The binder covers a surface of the target, a DUF2488 family protein from Aphanocapsa feldmannii, that is built from β-strands flanked by helices and loops. This surface offers exposed backbone groups, hydrophobic side chains and several charged residues. The binder is a nanobody (VHH) of 116 residues. All structures and outcomes here are computational predictions, and none has been measured in an experiment.

Target sequence: MGIYHFVAASERFLCEEEPLEELLRERTRNYAEHDKAIDFWLVRQPAFLESGAIGPEVDSVPRPAAALISTDRKFITFMKLRLEFVLRGCFEAPSDTIADALASIGN

Starting design: EVKLVESGGGLVQPGGSLRLSCAASGSTSGITEMGWYRQTPGKQRDLVADIYSNGIIHYGDSVKGRFTISRDNTKNTVYLQMNSLKPEDTAVYYCYGVVGGIEDYWGQGTQVTVSS

Numbering is sequential along each chain and follows no antibody scheme. In the starting design, the binder's Glu33, Tyr37, Leu47 and Asp50 gather around target Arg73, and Thr32 rests against target Glu57. CDR2 lies over target His5 and Gly89 to Phe91, while CDR3 meets target Lys80, Phe85 and Arg88. Each trial edits the working design, the best so far, and is compared with it.

## Trial 1: Ile56Phe

Ile56Phe, in CDR2, is predicted to be harmful and is not kept. Isoleucine lies against target Cys90 and Phe91, whereas the phenylalanine variant cannot be placed reliably on the target. The rigid ring may be too bulky for this spot.

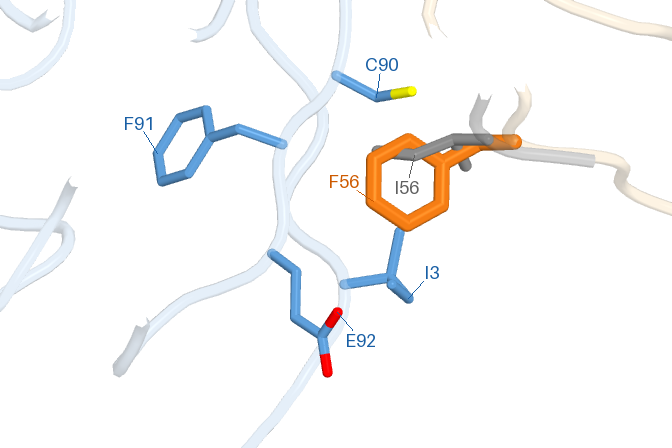
Ile56Phe is shown with the old side chain in gray, the new one in orange, and target Ile3, Cys90, Phe91 and Glu92 in blue. In every panel, a dashed line is a polar contact in that particular model; only those that persist from model to model count as bonds in the text.

## Trial 2: Ile102Arg

With Ile102Arg, in CDR3, the modelled interface improves greatly, and the variant becomes the working design. Isoleucine touches target Phe85 and makes a backbone hydrogen bond to target Lys80. Arginine keeps that bond, lies along target Val86 and Leu87, and adds hydrogen bonds to the target's Ser60 side chain and the backbone of Ser60 and Phe85. Its long aliphatic stem and polar tip appear to suit a site where hydrophobic residues adjoin hydrogen bond acceptors.

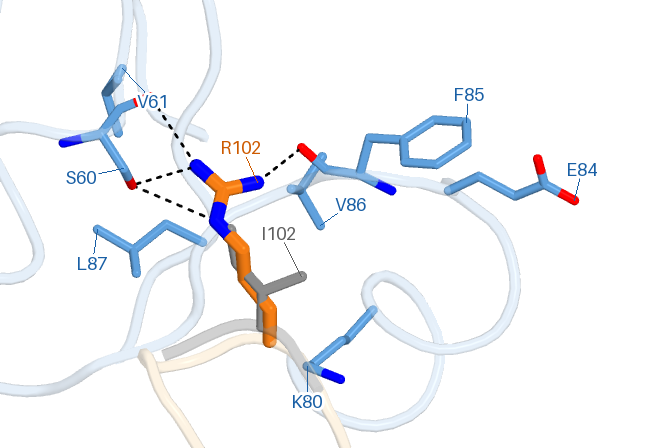
Ile102Arg is shown among target Ser60, Lys80, Phe85, Val86 and Leu87.

## Trial 3: Gly101Glu

Gly101Glu, in CDR3, is predicted to destabilize the complex severely, so glycine stays. Gly101 forms a backbone-to-backbone hydrogen bond with target Arg88, and the glutamate variant has no dependable binding pose. Such a close approach of main chains may leave little room for a side chain.

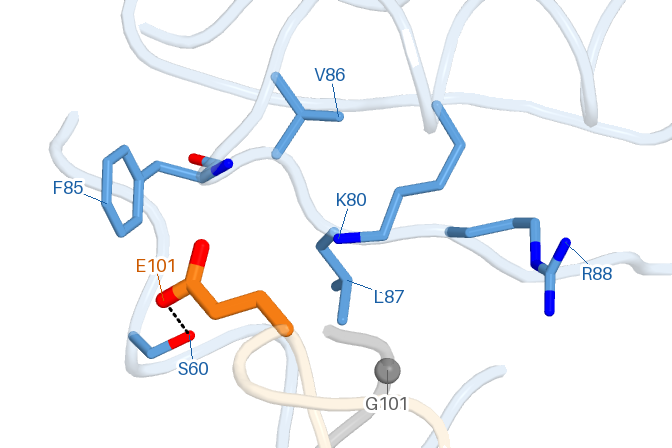
Gly101Glu is shown beside target Phe85 to Arg88.

## Trial 4: His58Met and Arg102Ile

Together, His58Met in CDR2 and Arg102Ile in CDR3 are predicted to be harmful, and neither is kept. His58 hydrogen bonds to target His5 and touches target Arg73, while methionine offers only packing against target Ile3 and His5. Ile102 gives up the hydrogen bonds to target Ser60 and Phe85. Given trial 2, that reversal could account for the decline, leaving the effect of methionine unknown.

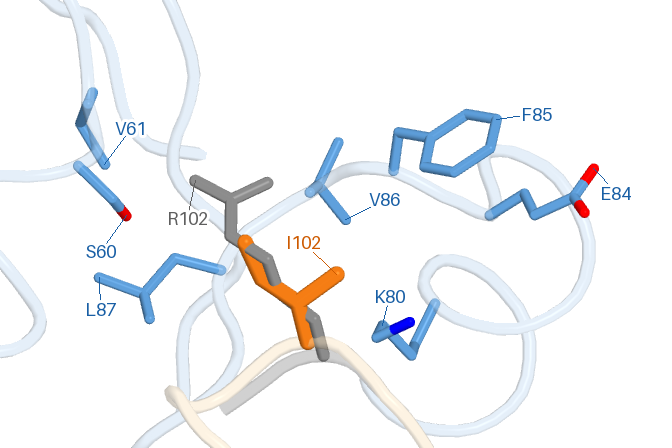
Arg102Ile is shown with target Ser60, Lys80, Phe85 and Leu87.

## Trial 5: Gly101Ser

With Gly101Ser, the modelled interface deteriorates sharply, and the edit is dropped. Glycine pairs with the backbone of target Arg88, but the serine variant finds no reliable position. Since serine is small and neutral, the charge of glutamate is unlikely to be the whole explanation for trial 3.

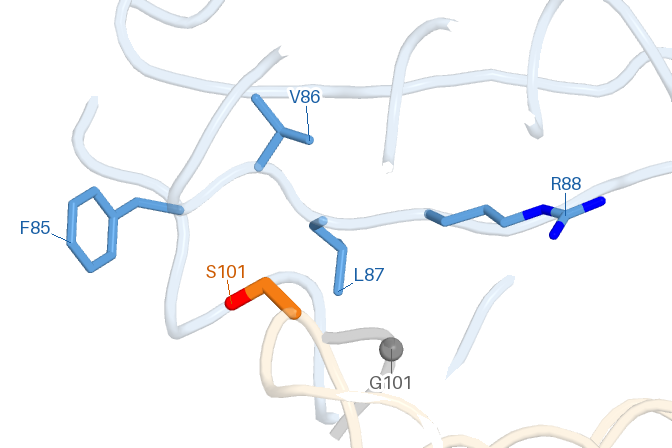
Gly101Ser is laid onto the earlier design's pose, beside target Phe85 to Arg88.

## Trial 6: Gly101Leu

Gly101Leu is predicted to be very harmful and is discarded. The variant's placement is too uncertain to tell whether the backbone bond to target Arg88 survives. A hydrophobic side chain seems to be no remedy, despite the nearby target Val86 and Leu87.

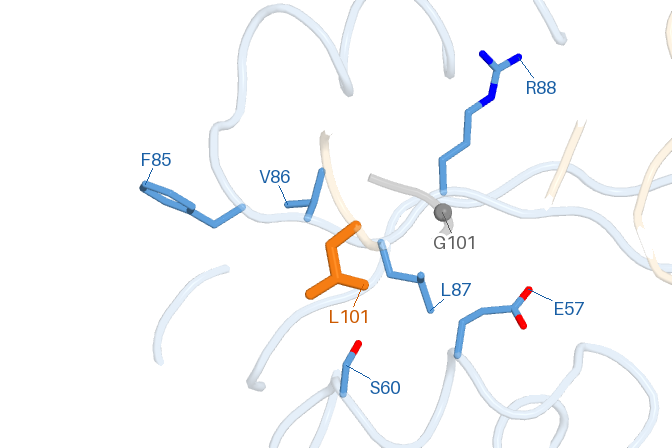
Gly101Leu is superimposed on the earlier design's pose, near target Val86, Leu87 and Arg88.

## Trial 7: Asn54Ile and Asp104Glu

Combining Asn54Ile in CDR2 with Asp104Glu in CDR3 is predicted to destabilize the complex greatly, and the working design is unchanged. The binder's Asn54 hydrogen bonds to the backbone of target Cys90. An isoleucine side chain cannot do so, and it only grazes the target's Ala53, Ile54, Cys90 and Phe91. At binder position 104, the longer acid trades a salt bridge with target Lys80 for one with target Arg88. Either change, or both, could be responsible.

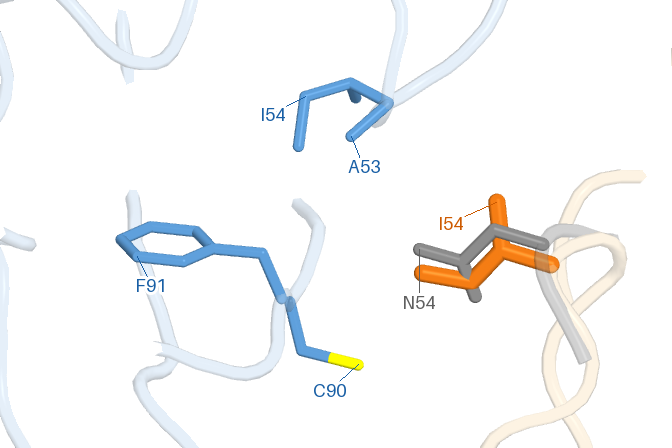
The binder's Asn54Ile is shown with target Ala53, Ile54, Cys90 and Phe91.

## Trial 8: Gly30Ser

Gly30Ser, in CDR1, is predicted to be harmless, but it brings no clear gain and is not carried forward. Neither residue makes lasting contact with the target, which probably explains why the change matters so little.

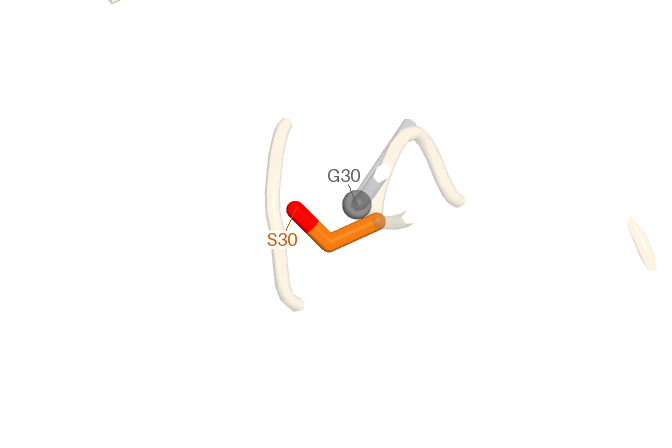
Gly30Ser is shown with no target residue near enough to draw.

## Trial 9: Thr32Tyr

After Thr32Tyr, in CDR1, the modelled interface deteriorates greatly, so threonine remains. Thr32 sits against target Glu57, and the tyrosine variant yields no trustworthy pose. The large ring may crowd a space that fits a compact residue.

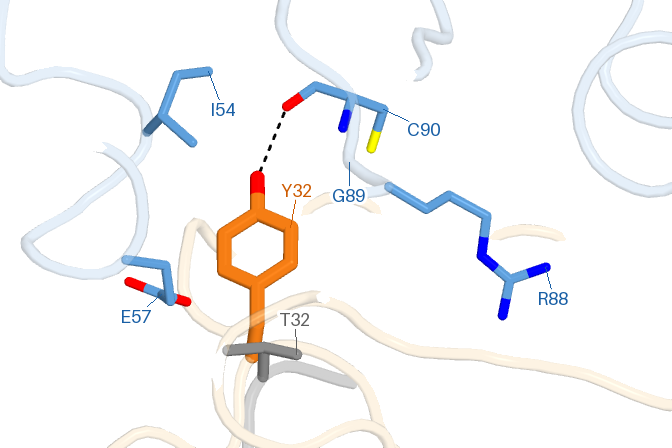
Thr32Tyr is shown near target Ile54, Glu57 and Arg88.

## Trial 10: Glu33Arg

Glu33Arg, a charge reversal in CDR1, is predicted to be highly harmful and is rejected. Glu33 forms a salt bridge with target Arg73. The variant cannot be positioned with confidence, but repulsion between the two arginines is a plausible cause.

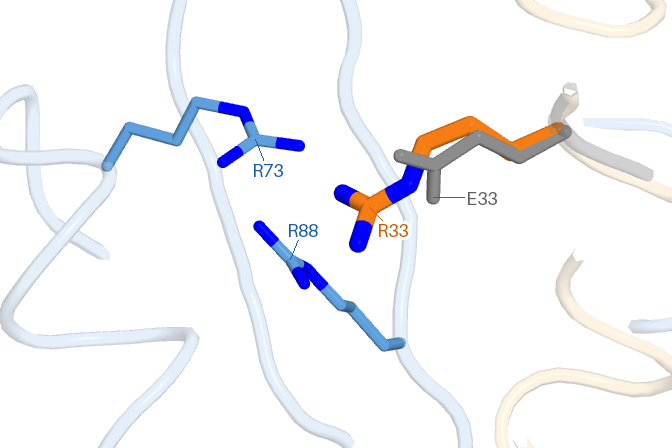
Glu33Arg is laid onto the earlier design's pose, with target Arg73 and Arg88.

## Trial 11: Asp50Gly

Asp50Gly, in CDR2, is predicted to destabilize the complex and is not kept. Asp50 also forms a salt bridge with target Arg73, while glycine makes no persistent contact. The hydrogen bond from binder His58 to target His5 disappears as well, suggesting that the aspartate both pairs with a charge and helps position its neighbours.

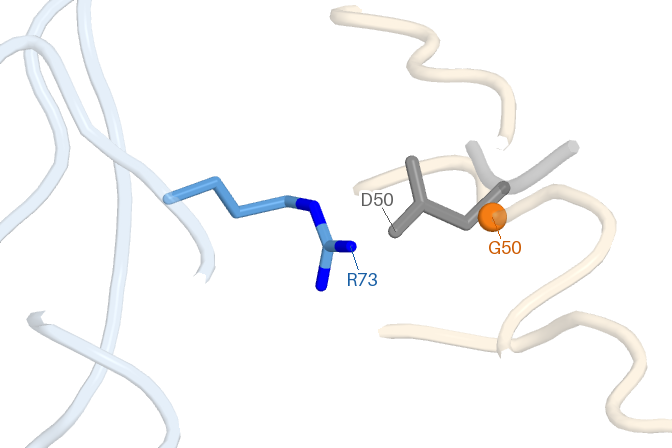
Asp50Gly is shown with target Arg73.

## Trial 12: Arg102Phe

With Arg102Phe, the modelled interface deteriorates severely, and arginine stays. Phenylalanine keeps the backbone bond to target Lys80 and lies against target Ser60, Phe85, Val86 and Leu87, but it lacks arginine's hydrogen bonds to Ser60 and Phe85. Packing alone apparently cannot replace them.

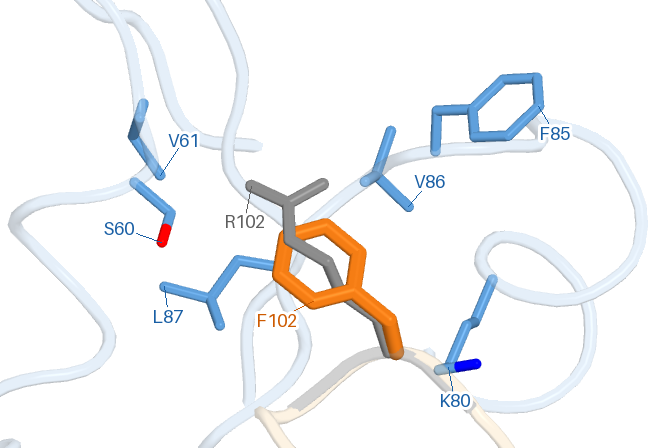
Arg102Phe is shown among target Ser60, Lys80 and Phe85 to Leu87.

## Trial 13: Arg102Thr

Arg102Thr is predicted to be very harmful and is set aside. Of arginine's contacts, only the backbone bond to target Lys80 remains. Threonine can form hydrogen bonds, but it is probably too short to reach target Ser60 and Phe85.

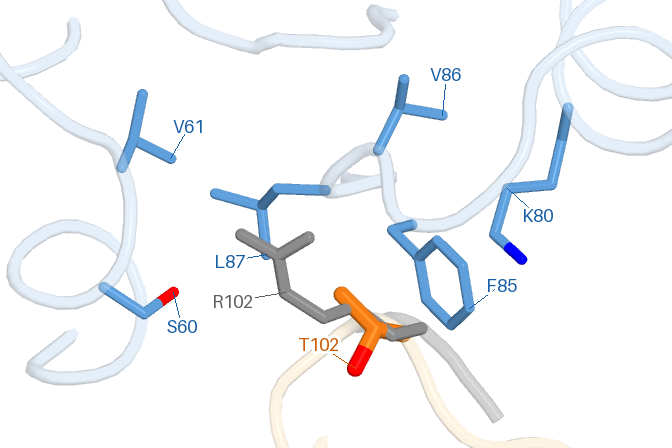
Arg102Thr is shown with target Ser60, Lys80 and Phe85.

## Trial 14: Gly101Asn

Gly101Asn is predicted to destabilize the complex strongly, so glycine is retained. The pose in which Gly101 bonds to the backbone of target Arg88 again gives way to an uncertain one. Acidic, polar and hydrophobic replacements all behave alike, which suggests either a lack of space or a backbone conformation that requires glycine.

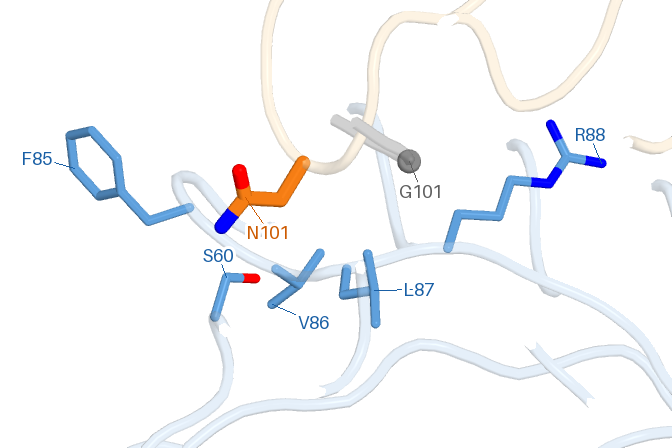
Gly101Asn is overlaid on the earlier design's pose, near target Ser60 and Phe85 to Arg88.

## Trial 15: Tyr52Phe

Tyr52Phe, in CDR2, is predicted to be helpful and joins the working design. Both rings rest on target Gly89 and Cys90, so the contacts do not explain the gain. One possibility is that the edit avoids burying a hydroxyl that has no good partner.

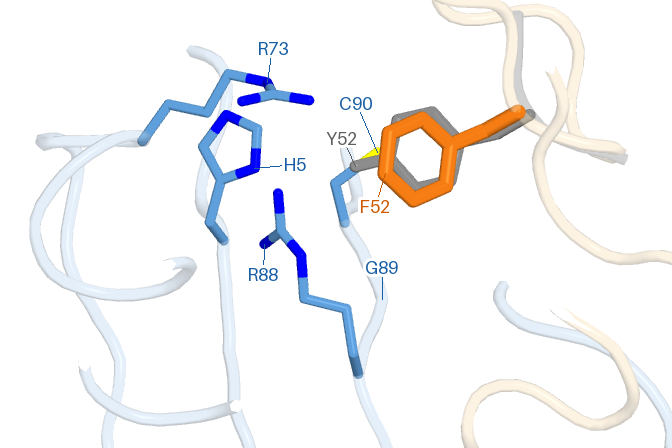
Tyr52Phe is shown with target His5, Arg73, Gly89 and Cys90.

## Trial 16: Ile56Val and His58Asn

With Ile56Val and His58Asn, both in CDR2, the modelled interface improves, and both edits enter the working design. Valine preserves isoleucine's contacts with target Ile3, Cys90 and Phe91. Asn58 loses histidine's hydrogen bond to target His5 and only brushes the surface, while binder Asn54 gains a hydrogen bond to the backbone of target Ala53. The smaller side chains may let the loop settle differently, although neither edit can be credited alone.

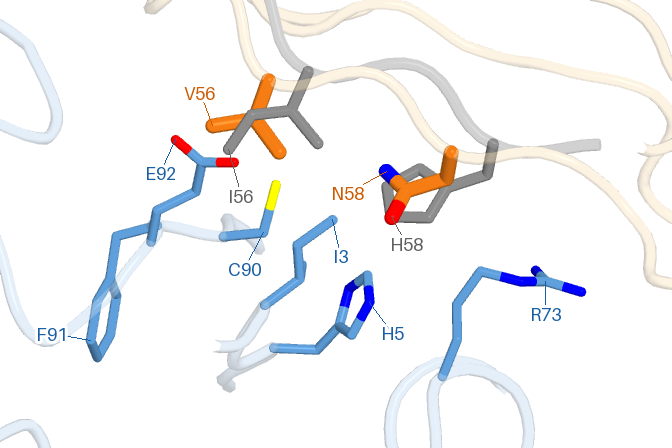
Ile56Val and His58Asn are shown with target Ile3, His5, Cys90 and Phe91.

## Trial 17: Gly100Ile

Gly100Ile, in CDR3, is predicted to be harmful and is not adopted. Glycine scarcely meets target Glu57 and Leu87, whereas isoleucine packs against Leu87. Elsewhere, binder Phe52 gains contact with target Arg88, and binder Ser53 and Tyr96 hydrogen bond to target Glu57 and Arg73, respectively. However, binder Gly101 and Arg102 lose their respective bonds to the backbone of target Arg88 and Ser60, and binder Val56 leaves target Phe91. The added bulk seems to shift the binder, trading important contacts for less useful ones.

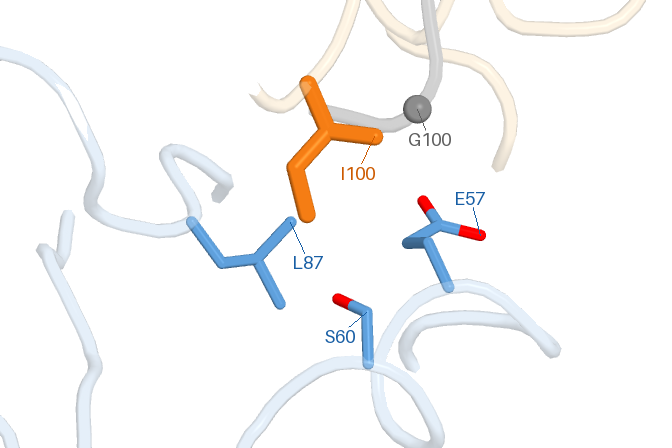
Gly100Ile is shown near target Glu57, Ser60 and Leu87.

## Trial 18: Arg102Gly

Arg102Gly is predicted to destabilize the complex greatly and is discarded. Position 102 keeps only its backbone bond to target Lys80. Binder Gly101 also loses its bond to target Arg88, and binder Asp104 its salt bridge with Lys80. The Ser53 and Tyr96 hydrogen bonds of trial 17 appear here too, without compensating. Arginine may therefore help hold the surrounding loop in place.

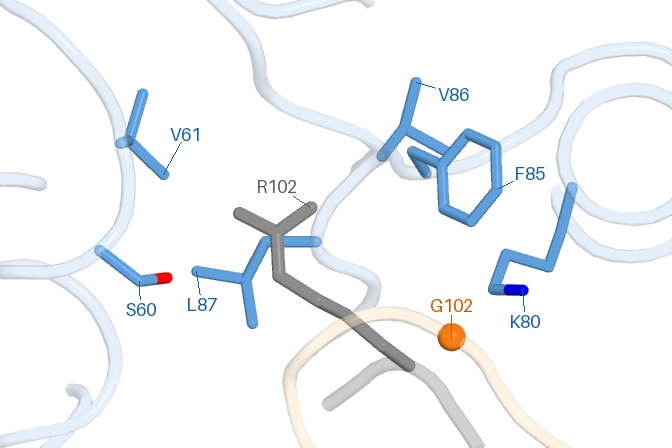
Arg102Gly is shown with target Ser60, Lys80 and Phe85 to Leu87.

## Trial 19: Ile57Ala and Asn58Arg

When Ile57Ala and Asn58Arg are made together in CDR2, the modelled interface deteriorates sharply, and neither is kept. Ile57 only skims target Ile3, and Asn58 lightly touches target Ile3, His5 and Cys90, yet the variant has no reliable pose. Such slight contacts do not explain the result. Arginine might be repelled by target Arg73, or alanine might weaken support for the loop.

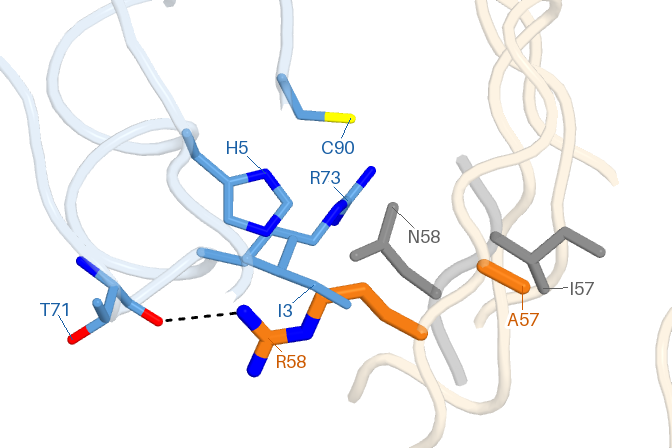
Ile57Ala and Asn58Arg are shown with target Ile3, His5, Arg73 and Cys90.

## The final design

The best design is that of trial 16, carrying Tyr52Phe, Ile56Val, His58Asn and Ile102Arg. Its interface is modelled with confidence and is predicted to be far better than the starting one.

Final design: EVKLVESGGGLVQPGGSLRLSCAASGSTSGITEMGWYRQTPGKQRDLVADIFSNGVINYGDSVKGRFTISRDNTKNTVYLQMNSLKPEDTAVYYCYGVVGGREDYWGQGTQVTVSS

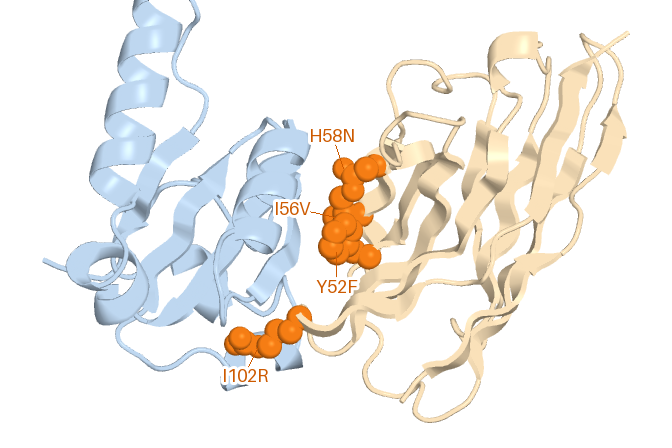
The final complex is shown with the target in pale blue, the binder in pale orange, and the side chains that differ from the start as orange spheres.

The predictions favor a binder whose CDR3 engages the target's backbone. Arg102 gives the largest gain, apparently by combining reach with hydrogen bonding to target Ser60 and Phe85, and the hydrophobic or shorter residues tried there fall well short. Position 101 favors glycine, paired with target Arg88. Glycine is also preferred to isoleucine at 100, and Asp104 supplies a salt bridge to target Lys80.

In CDR2, the predictions favor phenylalanine at 52 over target Gly89 and Cys90, and a compact aliphatic residue at 56, best seen as valine together with Asn58. Asn54 bonds to the backbone of target Ala53 and Cys90, though its contribution is not tested alone. Acidic residues at binder positions 33 and 50 appear worth keeping near target Arg73, even though their salt bridges are not among the final model's main contacts. The predictions argue against larger, aromatic side chains at 32 or 56, a positive charge at 33, and extra packing that comes at the expense of CDR3's hydrogen bonds to the target backbone.